# Reading an antibody interface on a DUF3892 protein

The starting design is an antibody Fv modelled against a DUF3892 domain-containing protein from Lactococcus.

Target: MANYQITHIRVSDNNATSTEKITHVKILANDPAYTVNDIIGLIQQGHQFFYTTTPYQTTKSFIEVATSSLGNKYIRTKANYTTRDNLLSLPRF

Starting design: VH: QVQLVESGGGVVQPGRSLRLSCAASGFTFSRHYMHWVRQAPGKGLEWVAIILYDGIVKYYADSVKGRFTISRDNSKNTLHLQMNSLRAEDTAIYYCARDIDFDDDDPVGPALDVWGQGTTVTVSS VL: QSVLTQPPSVSEAPRQRVTISCSGSSSLIENSNVNWYQQFPGKAPKLLIYYNNKRPSGVSDRFSGSKSGTSASLAISGLQSEDEAYYYCAAGDESRERYVFGGGTKLTVL

The predicted pose of the binder on its target:
Amino acid sequence: MANYQITHIRVSDNNATSTEKITHVKILANDPAYTVNDIIGLIQQGHQFFYTTTPYQTTKSFIEVATSSLGNKYIRTKANYTTRDNLLSLPRF
Amino acid sequence: QVQLVESGGGVVQPGRSLRLSCAASGFTFSRHYMHWVRQAPGKGLEWVAIILYDGIVKYYADSVKGRFTISRDNSKNTLHLQMNSLRAEDTAIYYCARDIDFDDDDPVGPALDVWGQGTTVTVSS
Amino acid sequence: QSVLTQPPSVSEAPRQRVTISCSGSSSLIENSNVNWYQQFPGKAPKLLIYYNNKRPSGVSDRFSGSKSGTSASLAISGLQSEDEAYYYCAAGDESRERYVFGGGTKLTVL
Repeated sequence: MANYQITHIRVSDNNATSTEKITHVKILANDPAYTVNDIIGLIQQGHQFFYTTTPYQTTKSFIEVATSSLGNKYIRTKANYTTRDNLLSLPRF
Repeated sequence: QVQLVESGGGVVQPGRSLRLSCAASGFTFSRHYMHWVRQAPGKGLEWVAIILYDGIVKYYADSVKGRFTISRDNSKNTLHLQMNSLRAEDTAIYYCARDIDFDDDDPVGPALDVWGQGTTVTVSS
Repeated sequence: QSVLTQPPSVSEAPRQRVTISCSGSSSLIENSNVNWYQQFPGKAPKLLIYYNNKRPSGVSDRFSGSKSGTSASLAISGLQSEDEAYYYCAAGDESRERYVFGGGTKLTVL
């Protein structure tokens, strides 16, 4: 089971302030973009996804599936004591 | 197989410019962050700069900020260091270095797993 | 002065064990992933240990790394004359967005 690195995000709203607005991601060394639903499905199959916001970060920021108040599934940063949710700070495409 | 080869070193006067190149082969260049590291004669290693895989995000040591520019061309598998306003203290061997690829474990961060042989820059009047 | 402190030199007899220390702030040692590089005179550095205690392929298990508090250590067991080299610790410094090398330690095999 490999760890896949998310490098870029696409959002449905250029002014997005919530990871609920992420629609697509790019994975390092993969050409096609993945929909957020593809990523959710892969996470549910036991694959792991992460990102880093700087090259100096010492631990991975892992991705988890979450459910909005309206019941829609989305991806967000898995919480830990030292990791802030900076997923929206990734480069856009 | 995996190889980094630096070029472009030479002797220059203070205040002049020099451009270093690094040719990469034997690996997927665009998957790796790349670094420049230098070593003054008889001294230790000094990190100079890093460039991320897409060539956009860059970081520099304070000693070279504003004077040096790191760049890469992923289509040609080359890394560059443009060195402007050179000073005597920039005299060193300059190494091109590859940042390690991630593995399945949690730890990440810089680790320089492949190095070139270096190219020598001498800044003297 | 380097913000990662190493002894300037260490020496030990063949077949013995030596340790090389690397100390620094908690951000550089305790809360980071420490690497070690070996450099022979006139040669490029080589990654010896990464992320505190991992060995790259091709590095002898005579080399080991460890970290405790604000100090990291490189241990070399079964010393051989070909281990005579300079050894550098290094760490990323997220708060200052840089990579930092220690001052280096010259190992002499007696």

Binder residues are marked heavy or light and numbered sequentially along each chain, not by an antibody scheme. CDR-H3 runs along target T58 to K60, while both chains gather around target P55 and Y56. Heavy R31, Y53 and F102 cover a patch including target L28 and A29. All structures and binding outcomes here are computed; none is measured.

## 1. Would you keep the heavy V108G variant or drop it?

Drop it; predicted binding suffers badly. This CDR-H3 valine packs against target T58, T59 and K60 and forms a backbone hydrogen bond with T58. The glycine variant has no reliable pose, probably because it loses that packing and loosens the loop.

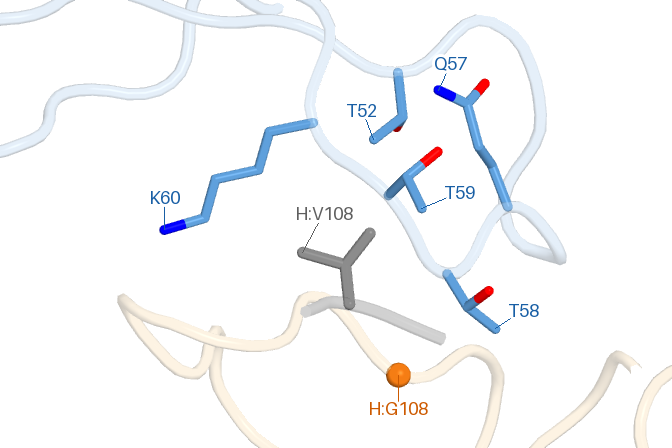
Heavy V108G near target T58, T59 and K60, with the old side chain gray, the new orange and target residues blue. The close-ups each come from a single predicted structure, whose polar contacts are dashed; the text follows the consensus of the predictions, so the two can differ.

## 2. Light D93L: keep or toss?

Toss; modelled binding worsens sharply. The CDR-L3 aspartate only grazes target Y56, yet leucine leaves the pose uncertain. So faint a contact doesn't explain the loss.

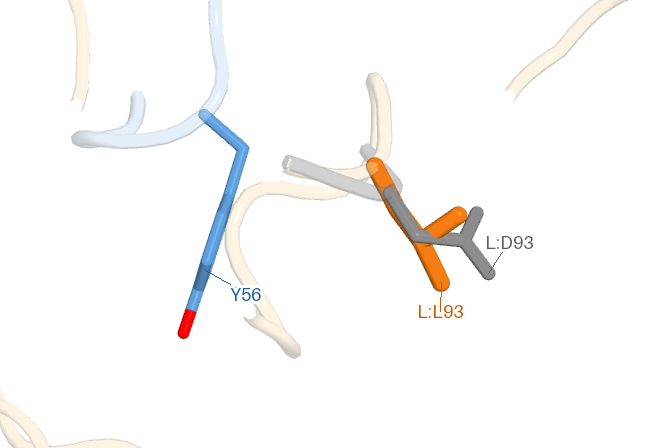
Light D93L, overlaid on the earlier pose, beside target Y56.

## 3. Which binds more tightly, heavy F102N + light S32I or the current lead?

The current lead, by a wide predicted margin. Heavy F102 rests on target Q5, L28 and F50, while light S32 brushes target T58. No dependable pose emerges. Losing the aromatic ring is a plausible cause, but neither substitution is tested alone.

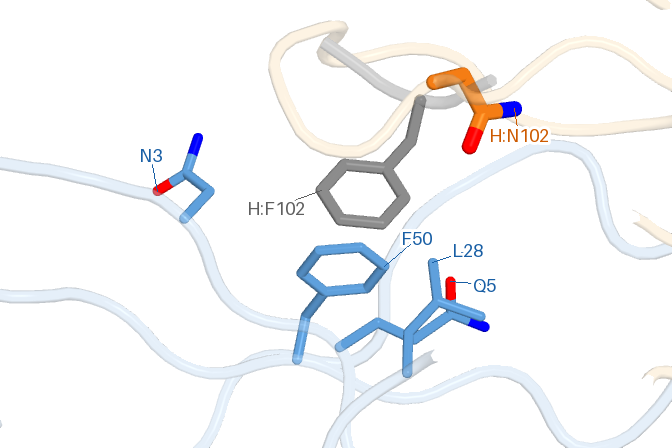
Heavy F102N with target N3, Q5, L28 and F50.

## 4. Should heavy D105H be avoided?

Yes, expected binding drops steeply, and the placement becomes unclear. This CDR-H3 aspartate hydrogen-bonds to target K60 through its backbone, which histidine could also do. Its negative charge may therefore matter near the lysine, or it may shape the loop.

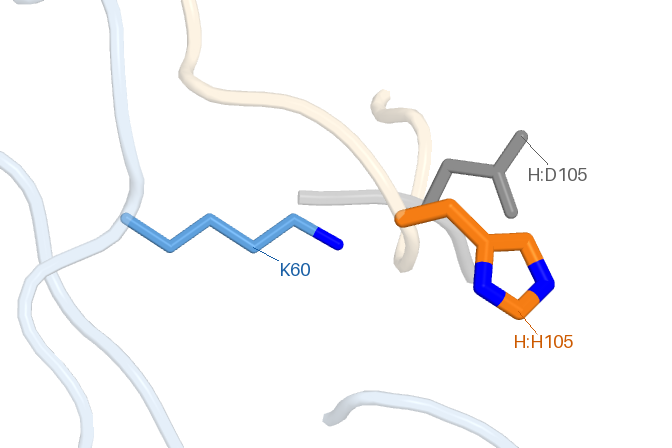
Heavy D105H, superimposed on the earlier pose, near target K60.

## 5. What does light Y99V do to affinity?

It greatly lowers predicted affinity. The CDR-L3 tyrosine hardly reaches target Y56, but the valine variant cannot be placed confidently. The ring might support neighbouring loops; target contacts alone don't settle it.

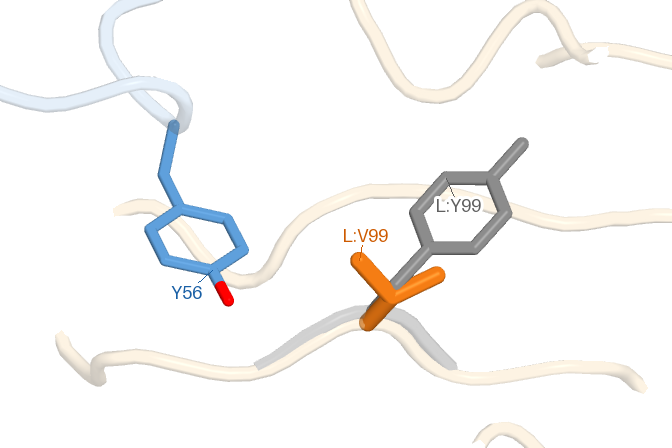
Light Y99V, laid over the earlier pose, beside target Y56.

## 6. Is heavy Y53R an upgrade?

No, a large predicted downgrade. The CDR-H2 tyrosine lies against target T7 and L28, and arginine yields no trustworthy pose. A long, positively charged side chain may suit this patch poorly.

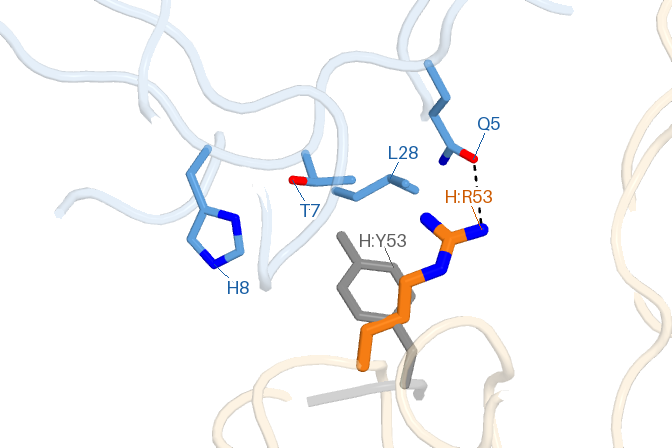
Heavy Y53R among target Q5, T7, H8 and L28.

## 7. Would you keep the heavy P107S variant or drop it?

Keep it; predicted binding improves, making this the current lead. Proline skims target T58, and serine skims both T58 and K60. Heavy D106 shifts its packing from target T59 to F62, while heavy D104 and D106 lose hydrogen bonds to the backbone of target N3 and K60, respectively. Removing proline's rigid ring may let CDR-H3 settle more comfortably.

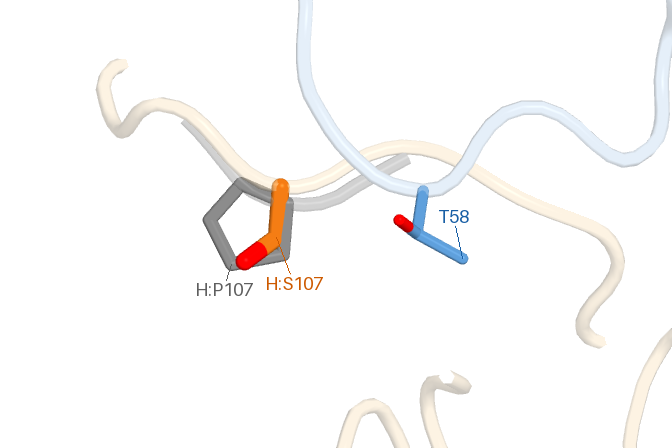
Heavy P107S beside target T58.

## 8. Heavy S30K: keep or toss?

Keep; modelled binding improves, and lysine joins the current lead. The CDR-H1 serine scarcely meets target L28. Lysine reaches farther, packing against target A29 and forming a salt bridge with target D31, a charge pairing that likely explains the gain.

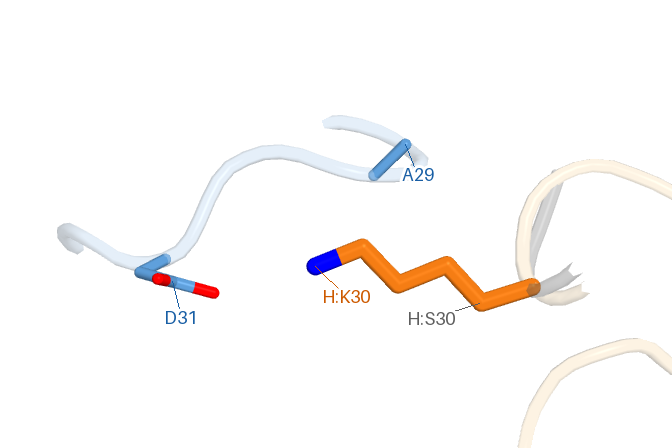
Heavy S30K with target A29 and D31.

## 9. Which binds more tightly, heavy R31Y + F102N or the current lead?

The current lead is predicted to bind far better. Heavy Y31 adds target L28 to the existing A29 contact, but heavy N102 retains only target F50, giving up N3 and Q5. Heavy K30 also stops packing on target A29. Both variants containing F102N fare badly, implicating the missing ring without isolating it.

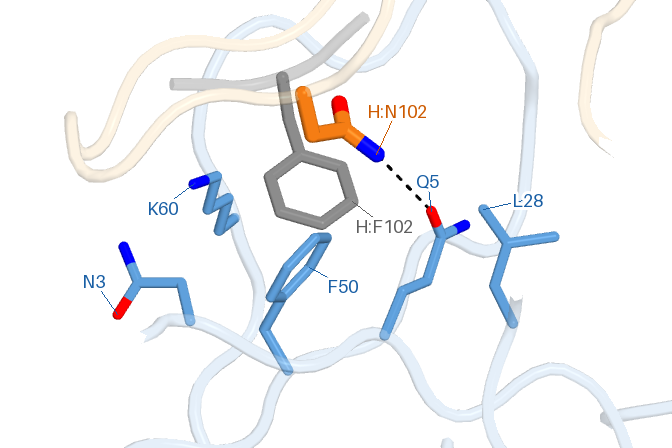
Heavy F102N amid target N3, Q5, L28, F50 and K60.

## 10. Should heavy Y53E be avoided?

No, it boosts predicted binding and is carried forward. Glutamate keeps the contact with target L28, though not T7. Meanwhile, heavy Y33 gains a hydrogen bond to target Q5, and heavy D54 packs against target H8. Given arginine's result, this position may prefer negative charge, or a smaller side chain that lets its neighbours approach.

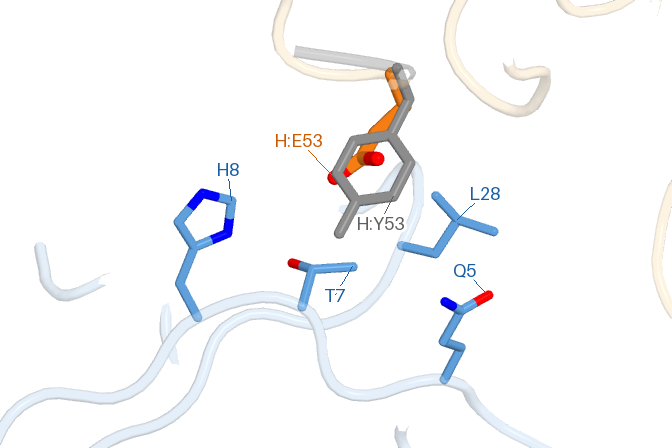
Heavy Y53E among target Q5, T7, H8 and L28.

## 11. What does heavy I50Y + D54Q do to affinity?

It lowers computed affinity drastically, leaving no settled pose. In CDR-H2, heavy I50 contacts target P55, and heavy D54 both packs against and hydrogen-bonds to target H8. Tyrosine may crowd the proline, or glutamine may disturb the histidine pairing; their effects can't be separated.

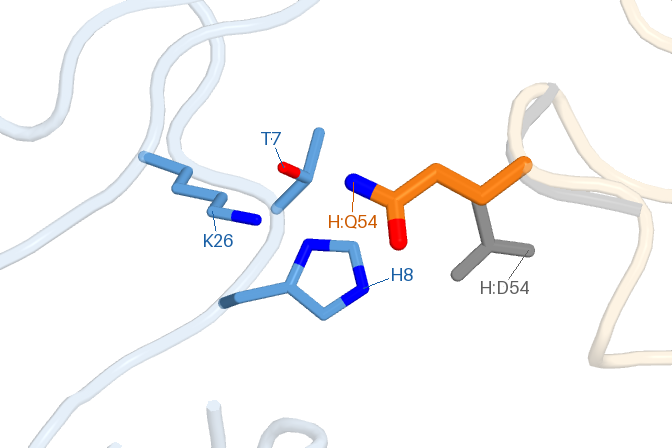
Heavy D54Q, overlaid on the earlier pose, near target T7, H8 and K26.

## 12. Is heavy K30N + light N33E an upgrade?

No, a major modelled downgrade. Heavy N30 loses both the target D31 salt bridge and the A29 contact. Light E33 still touches target T58 but drops the backbone hydrogen bond, plausibly because glutamate lacks asparagine's amide donor. Heavy F102 also loses target N3 and F50. Either substitution could be responsible.

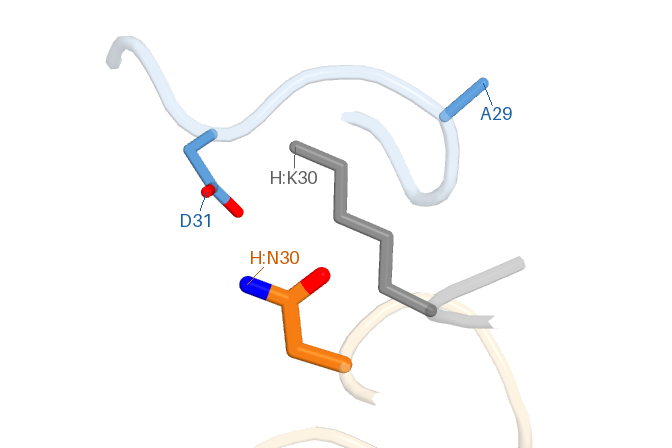
Heavy K30N with target A29 and D31.

## 13. Would you keep the heavy H32Y variant or drop it?

Either way; predicted binding stays about the same, so the current lead stands. Neither side chain at this CDR-H1 position touches the target consistently. Contacts from heavy K30 to target A29, light N33 to target T58 and light R98 to target Y56 are trimmed, apparently at little cost.

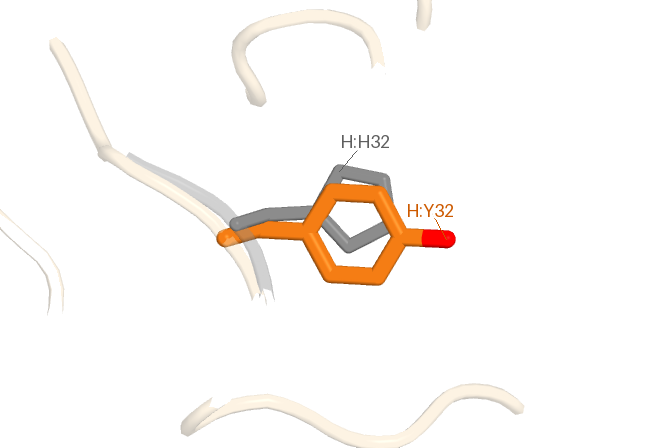
Heavy H32Y, with no target residue close enough to draw.

## 14. Heavy I56E + V57Q: keep or toss?

Keep; expected binding improves, and both enter the current lead. Neither original CDR-H2 residue has a lasting target contact. Afterwards, heavy Q57 just brushes target P91, heavy E56 stays clear, and light R98 loses its backbone hydrogen bond to target Y56. These contacts don't explain the gain, though polar side chains may suit the interface's edge.

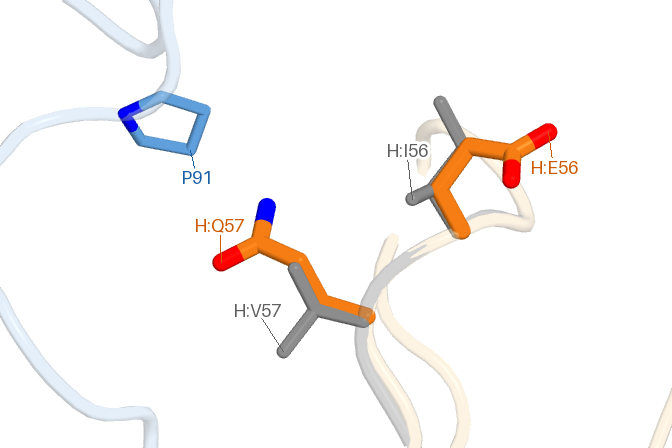
Heavy I56E + V57Q near target P91.

## 15. Which binds more tightly, heavy I50R or the current lead?

The current lead, by a large computed margin. Isoleucine offers target P55 a compact, nonpolar surface, whereas arginine gives no convincing pose. Together with the I50Y-containing variant, this suggests little room for larger, more polar side chains.

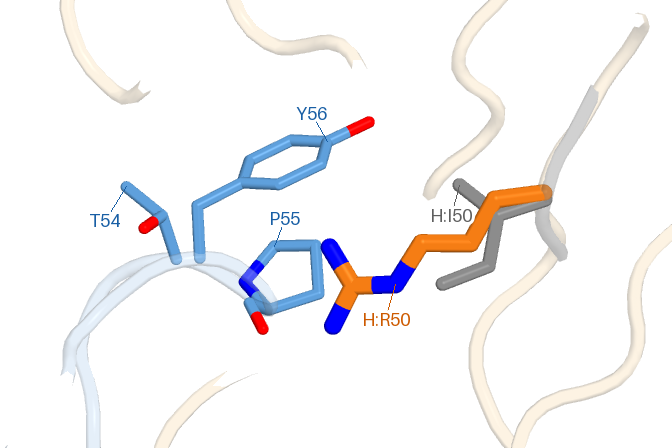
Heavy I50R, superimposed on the earlier pose, near target T54, P55 and Y56.

## 16. Should heavy Y33D + P110F be avoided?

Yes, predicted binding plunges and the pose is unresolved. Heavy Y33 hydrogen-bonds to target Q5 and packs on P55, while heavy P110 nestles against target P55 and Y56. Aspartate removes a ring and phenylalanine adds bulk, so either could spoil the fit around that proline.

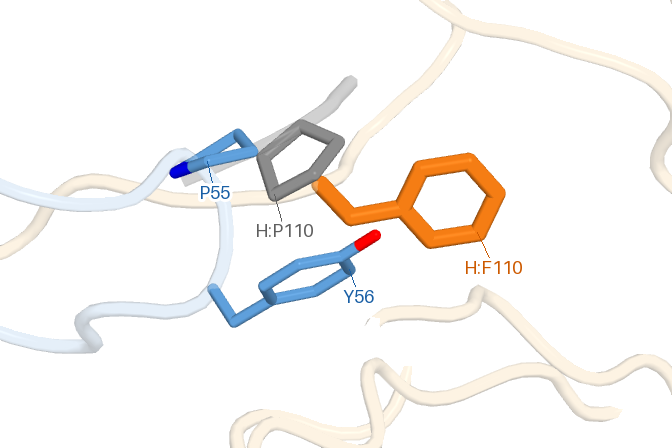
Heavy P110F against target P55 and Y56.

## 17. What does heavy D106Y + light E97D do to affinity?

It lowers predicted affinity, and neither substitution is kept. Heavy Y106 preserves the target K60 backbone bond and F62 packing, and light D97 preserves the backbone bond to target Y56. However, heavy D103 and D105 lose their hydrogen bonds to target K60 as heavy D104 gains one, and heavy F102 leaves target L28. That CDR-H3 rearrangement may account for the decline.

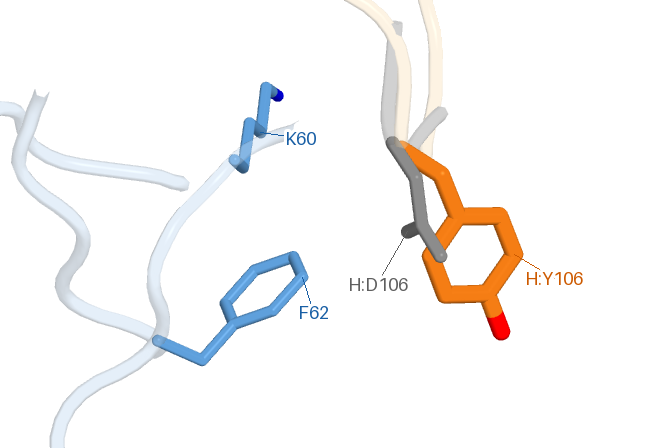
Heavy D106Y with target K60 and F62.

## What does this target want from a binder?

The best design carries heavy S30K + Y53E + I56E + V57Q + P107S. It has a confidently modelled interface and is predicted to bind far better than the start.

Final design: VH: QVQLVESGGGVVQPGRSLRLSCAASGFTFKRHYMHWVRQAPGKGLEWVAIILEDGEQKYYADSVKGRFTISRDNSKNTLHLQMNSLRAEDTAIYYCARDIDFDDDDSVGPALDVWGQGTTVTVSS VL: QSVLTQPPSVSEAPRQRVTISCSGSSSLIENSNVNWYQQFPGKAPKLLIYYNNKRPSGVSDRFSGSKSGTSASLAISGLQSEDEAYYYCAAGDESRERYVFGGGTKLTVL

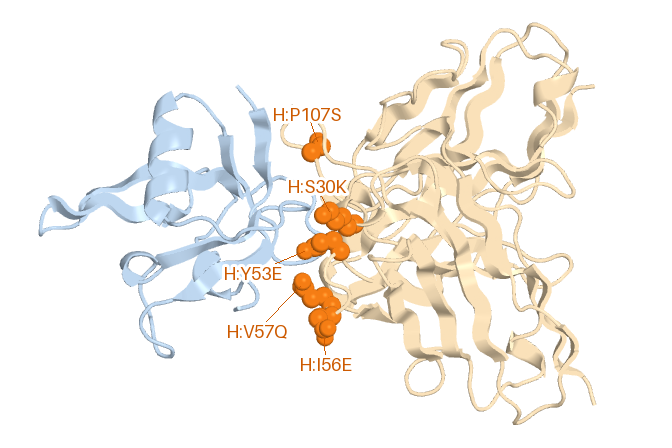
The whole final complex, with the target pale blue, the binder pale orange and side chains that differ from the start as orange spheres.

The predictions favor a CDR-H3 that follows target Q57 to K60 through backbone hydrogen bonds, with valine at heavy 108 for packing, aspartate at heavy 105 and serine at heavy 107. Around target P55 and Y56, they favor close packing from heavy Y33, I50, L52, Y59 and P110. The aromatic ring of heavy F102 covers target N3, Q5, L28 and F50, and the amide of light N33 bonds to the backbone of target T58.

Well-placed charges also appear useful: lysine at heavy 30 for target D31, glutamate at heavy 53 and aspartate at heavy 54 beside target H8. Polar residues at heavy 56 and 57 are favored as a pair.

The predictions argue against arginine at heavy 50 or 53, glycine at heavy 108, histidine at heavy 105 and, less directly, asparagine at heavy 102. Light D93 and Y99 are best retained too, since even residues that hardly touch the target can be costly to replace.